Interviewer: The binder covers a strand edge and a neighbouring patch of helices and loops on the FAS1-like dehydratase domain-containing protein from a Dehalococcoidia bacterium.

The target sequence is: MSEKPIISDEFKDKTGVALELGVYEIEKGMLQKFARAIDDPNPLWETIAPPIFIVTIGGEQFGEKLITPMFQDGLLHGSTELEFFQPVRPGDKITVTGKIASIRERSRMAFVTFEISYTNQKHELVARCQQTMIAYHTEKAKND

The starting 63-residue minibinder is: MPPLNRFSLIVSLSDVEQDVRRFLKVVKRDDPHVTITFEVTQDPETGHFRIRIEIVPRKPRRR

The two are predicted to dock like this:
């Protein structure tokens, strides 16, 4: 009984299936609070969201719906790649969707790439993120 | 200054780089055991910005 996969088969069957992670209304106050929190005084952020702001929305749902149930043992963050296509402004409603783009198991590791898409109320893609995580069995789990 | 899309007409590469750098400073503060590298590039044809972030643990550890 030592053939436990690193990623449960139920998640392999969900590859490519988009999951809605939330709809977020963008308010000027939240953008001002974010810019202050990262100490970015750029006056442009008075009128549009700082580009990196986008990563702050949908993360709790991403964690609860995908990360926590999927990864039961050792986990490393590999890389994150973001692309920006449209500005985000106060008043926008951003729908966040996530999917498992691929799962590749090699040796004793699994490389899981997620694709997170950010779409505005006009159904335009404003940003896209690919996040690769590396899962593995720790020494403790291996001995179990 | 490529006028390929509305976003690149509003913000410069430097604006994006500083935004990302300031954010990652906060991330590093909350998780000082990682090494963070990043790169911001701009597609010369489309004007789209691409941010690549790598977060590497300094030492693998028990939880």

How do they meet?

Designer: The binder's second strand pairs with target T80, L82 and F84. Its first helix sets F7 against target P51, F84, Q86 and P87, and its second covers target F34, I38, W45 and I52. All structures and binding changes here are computed, not measured in a lab. Each variant is compared with the best design so far, the reference.

Interviewer: What does R22V/I51Y do to the interaction?

Designer: It loosens the predicted interaction greatly. In the reference, binder R22 forms a salt bridge with target D39, and binder I51 rests against target L82 and F84. The variant cannot be placed reliably, so lost charge pairing and crowding by tyrosine are only possibilities.

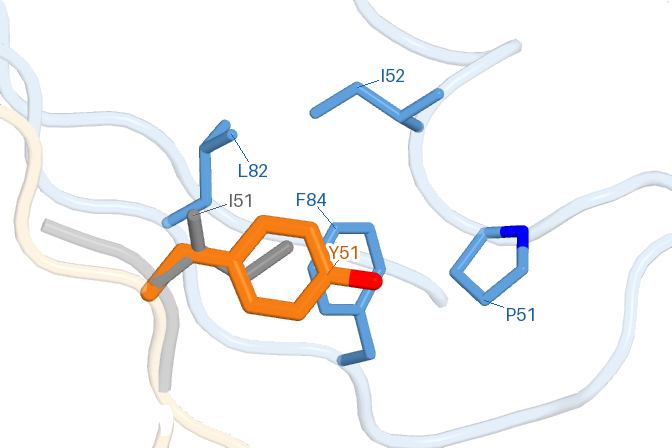
I51Y near target P51, I52, L82 and F84, with the old side chain gray, the new one orange and target residues blue. Dashes in these pictures mark polar contacts in a single prediction; only those that persist from model to model count as bonds in the text.

Interviewer: Would moving to F7G/D15G improve our hit?

Designer: No, it's a large predicted setback, with no dependable bound arrangement. The swaps remove the ring lying against target P51 and F84 and the side chain at the hydrogen bond to target N42. Flexible glycines may also destabilize both helices.

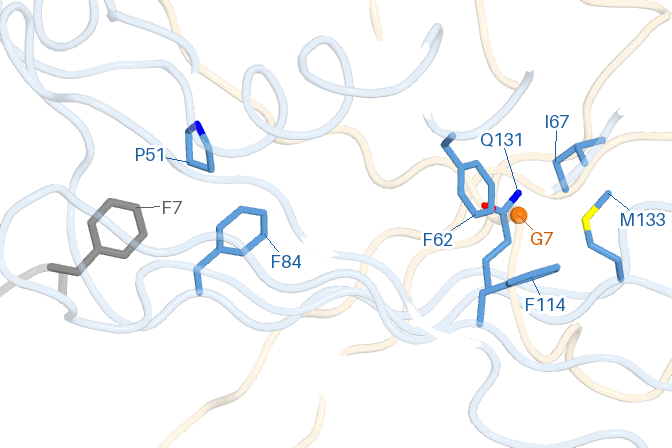
F7G laid onto the reference pose, with target residues including P51 and F84.

Interviewer: What's the binding verdict on H48W/I53Q?

Designer: Unfavorable: weaker predicted binding. Tryptophan touches target F85 as histidine does, while glutamine keeps the backbone hydrogen bond to target T80 and adds packing there. These contacts don't explain the loss.

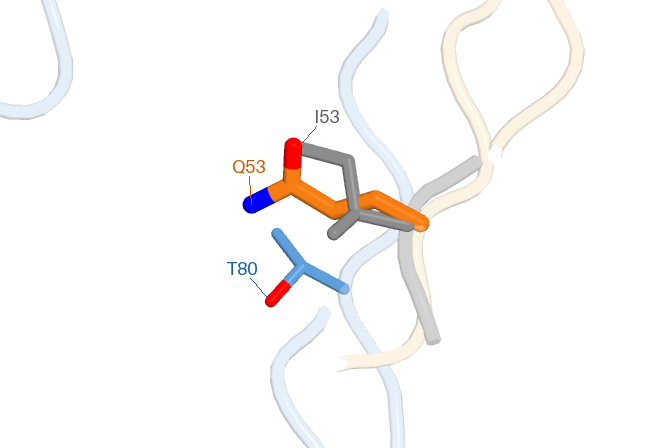
I53Q beside target T80.

Interviewer: Would you expect I10M/H48Y to loosen the binder's hold?

Designer: No, the predicted hold is about the same. Methionine settles against target I48 and P87, which isoleucine only grazes, and tyrosine retains the contact with target F85. Extra contact brings no evident gain, so the reference stays.

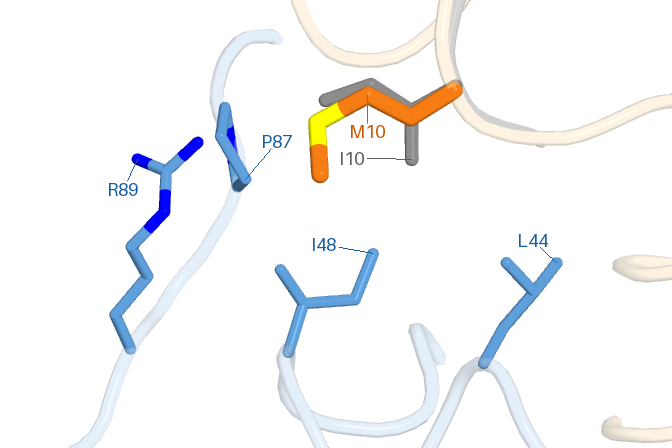
I10M among target L44, I48, P87 and R89.

Interviewer: Is binding enhanced by R50G/I53E?

Designer: No, it's predicted to be greatly diminished, and the variant's placement is uncertain. Glycine gives up salt bridges to target E81 and E83, and glutamate puts a charge where the binder pairs with target T80. Neither favors a strand, so the pairing may suffer.

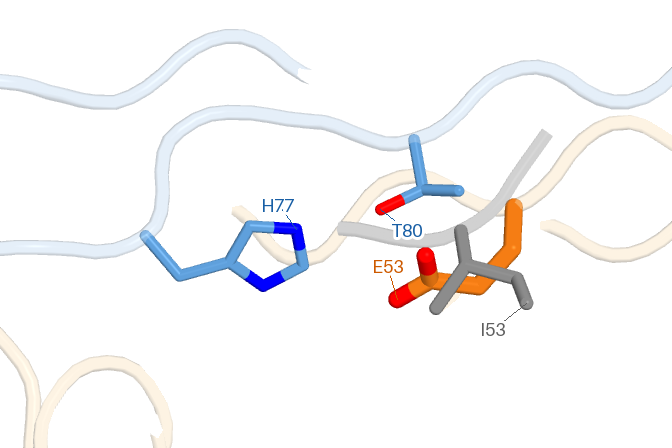
I53E near target H77 and T80.

Interviewer: What does D19M/F49W do to the interaction?

Designer: Nothing notable; the modelled interaction holds. Methionine removes a negative charge near target D40 but loses a hydrogen bond to the backbone of target I52. Tryptophan adds packing on target F84, while the binder's second helix sheds contacts elsewhere. Gains and losses may cancel.

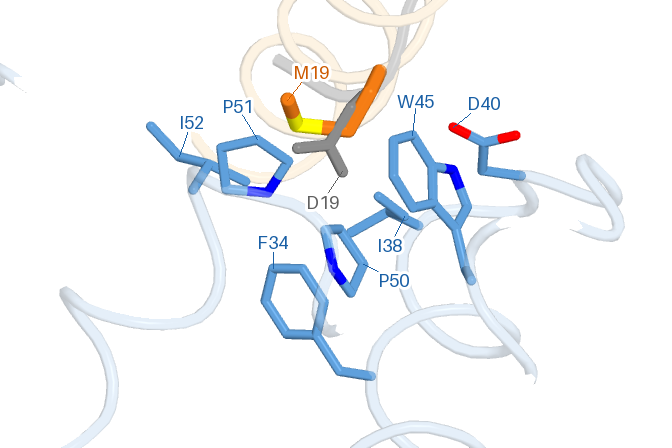
D19M with target residues including D40, W45, P50 and I52.

Interviewer: Would taking R6P/F7W improve on the reference?

Designer: Yes, it's a predicted improvement, and becomes the reference. Tryptophan meets target P51, F84, Q86 and P87 just as phenylalanine does, and its larger ring may fill that site better. Proline, replacing an arginine with no lasting contact, only brushes target P87 but could steady the start of the helix. Either swap may be responsible.

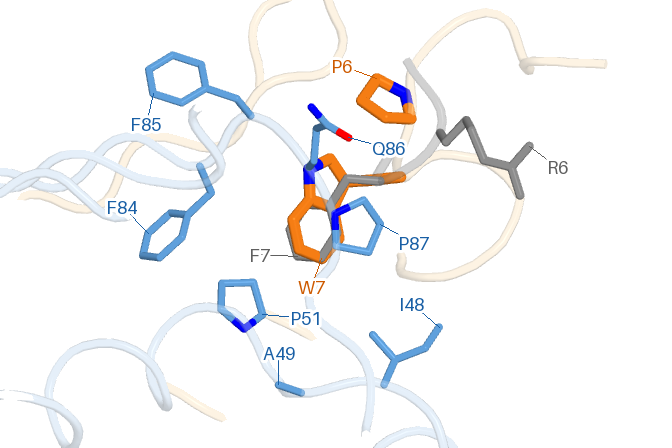
R6P/F7W with target residues including P51, F84, Q86 and P87.

Interviewer: What's the verdict on D15Y/F49N?

Designer: Unfavorable: much weaker predicted binding, with no trustworthy pose. In the reference, binder D15 hydrogen-bonds to target N42 and touches target W45, while binder F49 pairs with and lies against target F84. Disturbing either site could account for it.

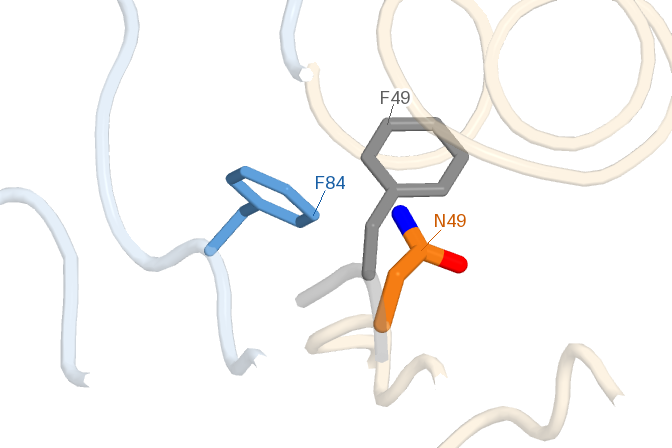
F49N beside target F84.

Interviewer: Would you expect I10L/R50E to loosen the hold?

Designer: No, the computed hold is essentially unchanged. Leucine takes over isoleucine's contact with target I48. Glutamate loses the salt bridge to target E83 and scarcely reaches it, suggesting that bridge is dispensable. Neither swap is kept.

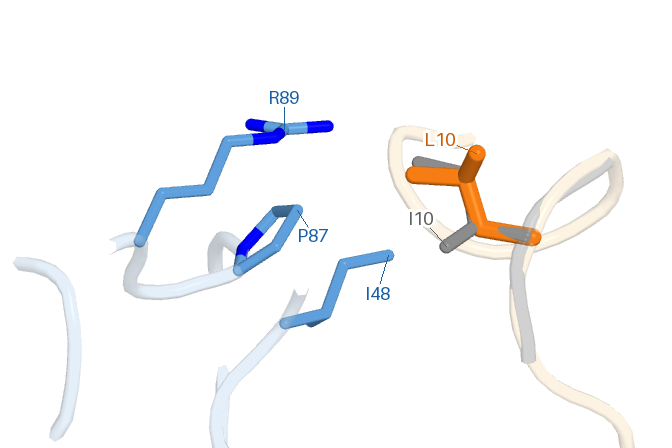
I10L near target I48, P87 and R89.

Interviewer: Does I10V/V11A enhance binding?

Designer: Yes, predicted binding is enhanced, and both swaps carry forward. Binder V10 keeps target I48 and gains target P87, while alanine largely withdraws from target W45. New contacts appear elsewhere, including binder D15 with target L44 and binder I51 with target I52. Smaller side chains may let the binder seat more closely.

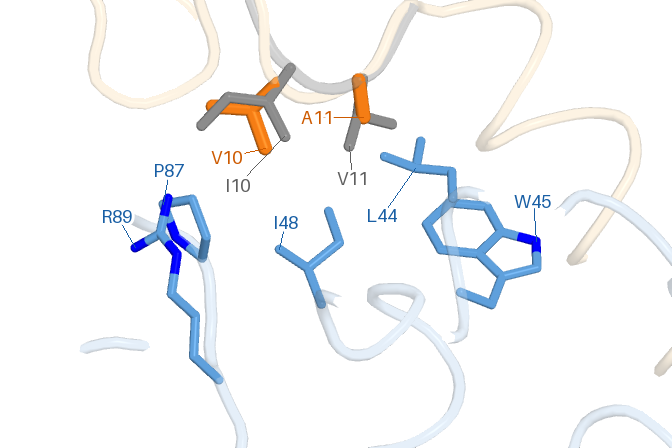
I10V/V11A with target L44, W45, I48, P87 and R89.

Interviewer: What does D15R/V26H do to the interaction?

Designer: It loosens the predicted interaction sharply. Arginine loses aspartate's hydrogen bond to target N42 and its packing on target L44 and W45. Histidine gives up valine's hydrophobic contact with target I38 and merely skims target A37. Both ends of the helix thus appear to lose support.

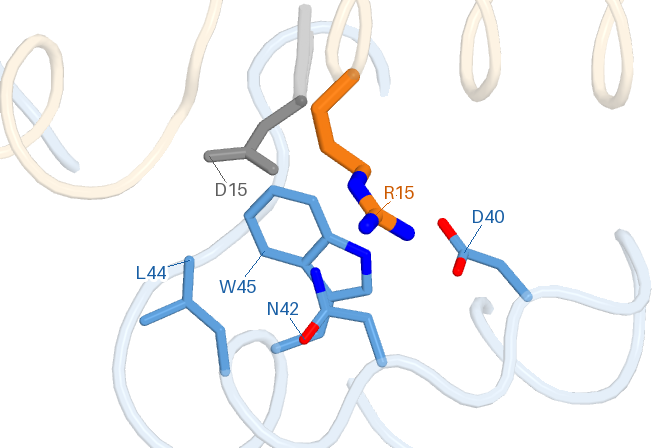
D15R near target D40, N42, L44 and W45.

Interviewer: Would moving to D15F/R61Y improve our hit?

Designer: No, it's a predicted setback. Phenylalanine still lies against target L44 and W45, but the hydrogen bond to target N42 goes. Binder position 61 has no stable target contact before or after, so that missing bond is the likelier cause.

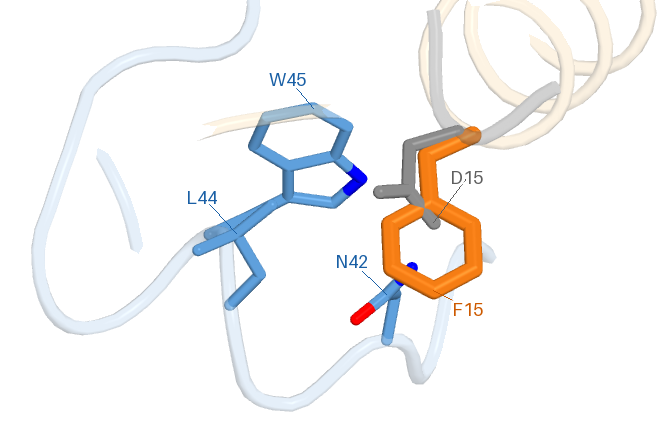
D15F near target N42, L44 and W45.

Interviewer: And the verdict on F23L/I53Q?

Designer: Unfavorable: far weaker predicted binding. Binder F23 spans target F34, I38, I52 and V55, whereas leucine reaches only the isoleucines, suggesting this hydrophobic patch needs a broad ring. Glutamine preserves the backbone bond to target T80, but it also appears in an earlier losing variant and may share the blame.

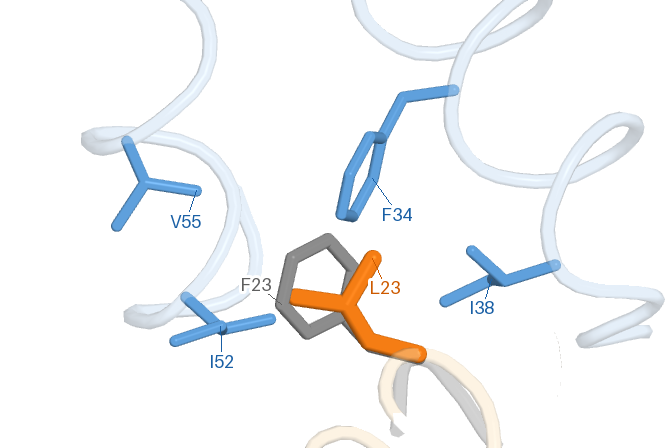
F23L facing target F34, I38, I52 and V55.

Interviewer: Would you expect V20A to loosen the hold?

Designer: No, it tightens the predicted hold, and this single swap gives the new reference. Valine presses on target I52, while alanine hardly meets it, so added contact isn't the explanation. Alanine may relieve crowding, or help because it favors a helix more than valine does.

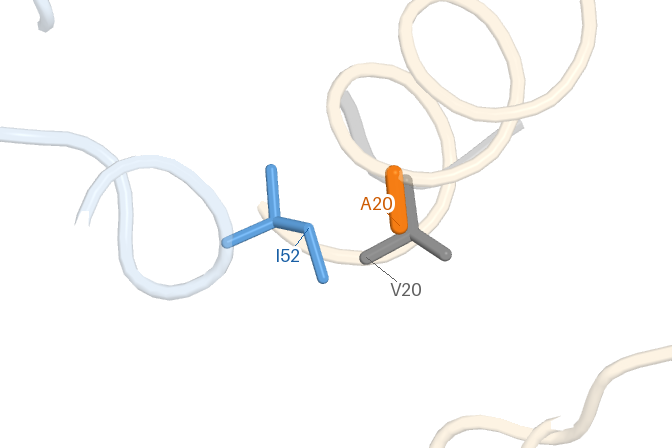
V20A beside target I52.

Interviewer: Is binding enhanced by F23Y/K25R?

Designer: No, it's essentially unaltered in the prediction, and the reference stays. Tyrosine covers target F34, I38, I52 and V55 like phenylalanine, apparently with room for its hydroxyl. Arginine only grazes target I38 and D39, replacing a lysine with no persistent contact.

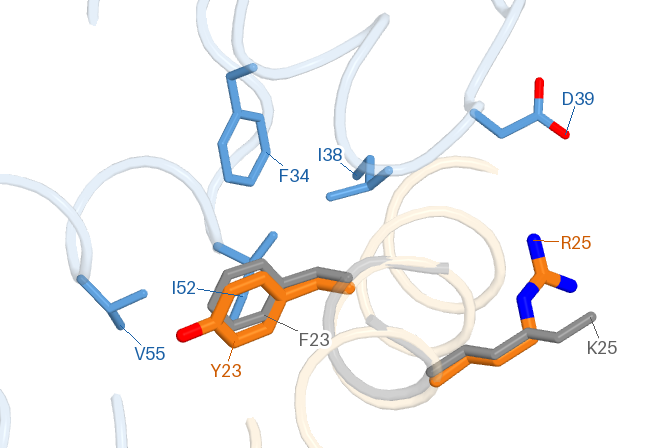
F23Y/K25R with target F34, I38, D39, I52 and V55.

Interviewer: What does F23W/I51M do to the interaction?

Designer: Nothing notable; the predicted interaction holds, and neither swap is kept. Tryptophan covers the same patch as phenylalanine. Methionine preserves isoleucine's packing against target I52, L82 and F84, and the backbone bond to target L82. Both sites seem to tolerate similar chemistry in another shape.

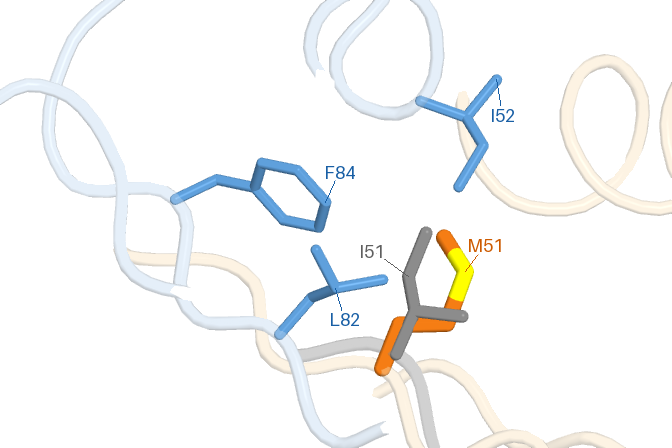
I51M among target I52, L82 and F84.

Interviewer: Would taking D15E/D19E improve on the reference?

Designer: No, it's a predicted setback. Binder E15 still hydrogen-bonds to target N42 but no longer rests on target L44 and W45. Binder E19 trades a hydrogen bond with target W45 for one to the backbone of target I52. The charges are unchanged, so the extra length probably fits poorly at one or both positions.

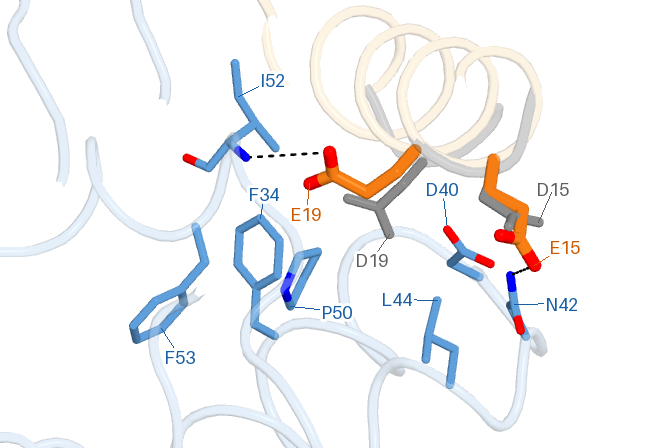
D15E/D19E with target residues including D40, N42, L44 and I52.

Interviewer: Which design comes out best overall?

Designer: The one carrying R6P/F7W/I10V/V11A/V20A. It is predicted to bind far better than the start, with a confidently modelled interface.

Its sequence is: MPPLNPWSLVASLSDVEQDARRFLKVVKRDDPHVTITFEVTQDPETGHFRIRIEIVPRKPRRR

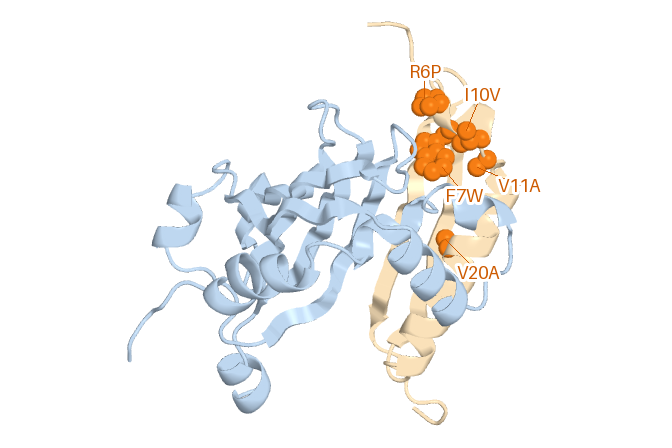
The final complex, with the target pale blue, the binder pale orange and side chains that differ from the start as orange spheres.

Interviewer: What does this target want from a binder?

Designer: The predictions favor a strand whose positions 49, 51 and 53 pair with target F84, L82 and T80. That means an aromatic at 49, isoleucine or methionine at 51, and isoleucine at 53. On the binder's helices, they favor tryptophan at 7 alongside proline at 6, and an aromatic at 23 over the patch around target I38 and I52. Aspartate at binder position 15 combines packing with a hydrogen bond to target N42. Small side chains suit binder positions 10, 11 and 20, and the best design retains D19, R22 and V26.

They argue against replacing binder D15, and against glycine at 7 or 50, leucine at 23, asparagine at 49, tyrosine at 51, and glutamine or glutamate at 53. Those warnings all come from paired swaps, so each residue's share remains an inference.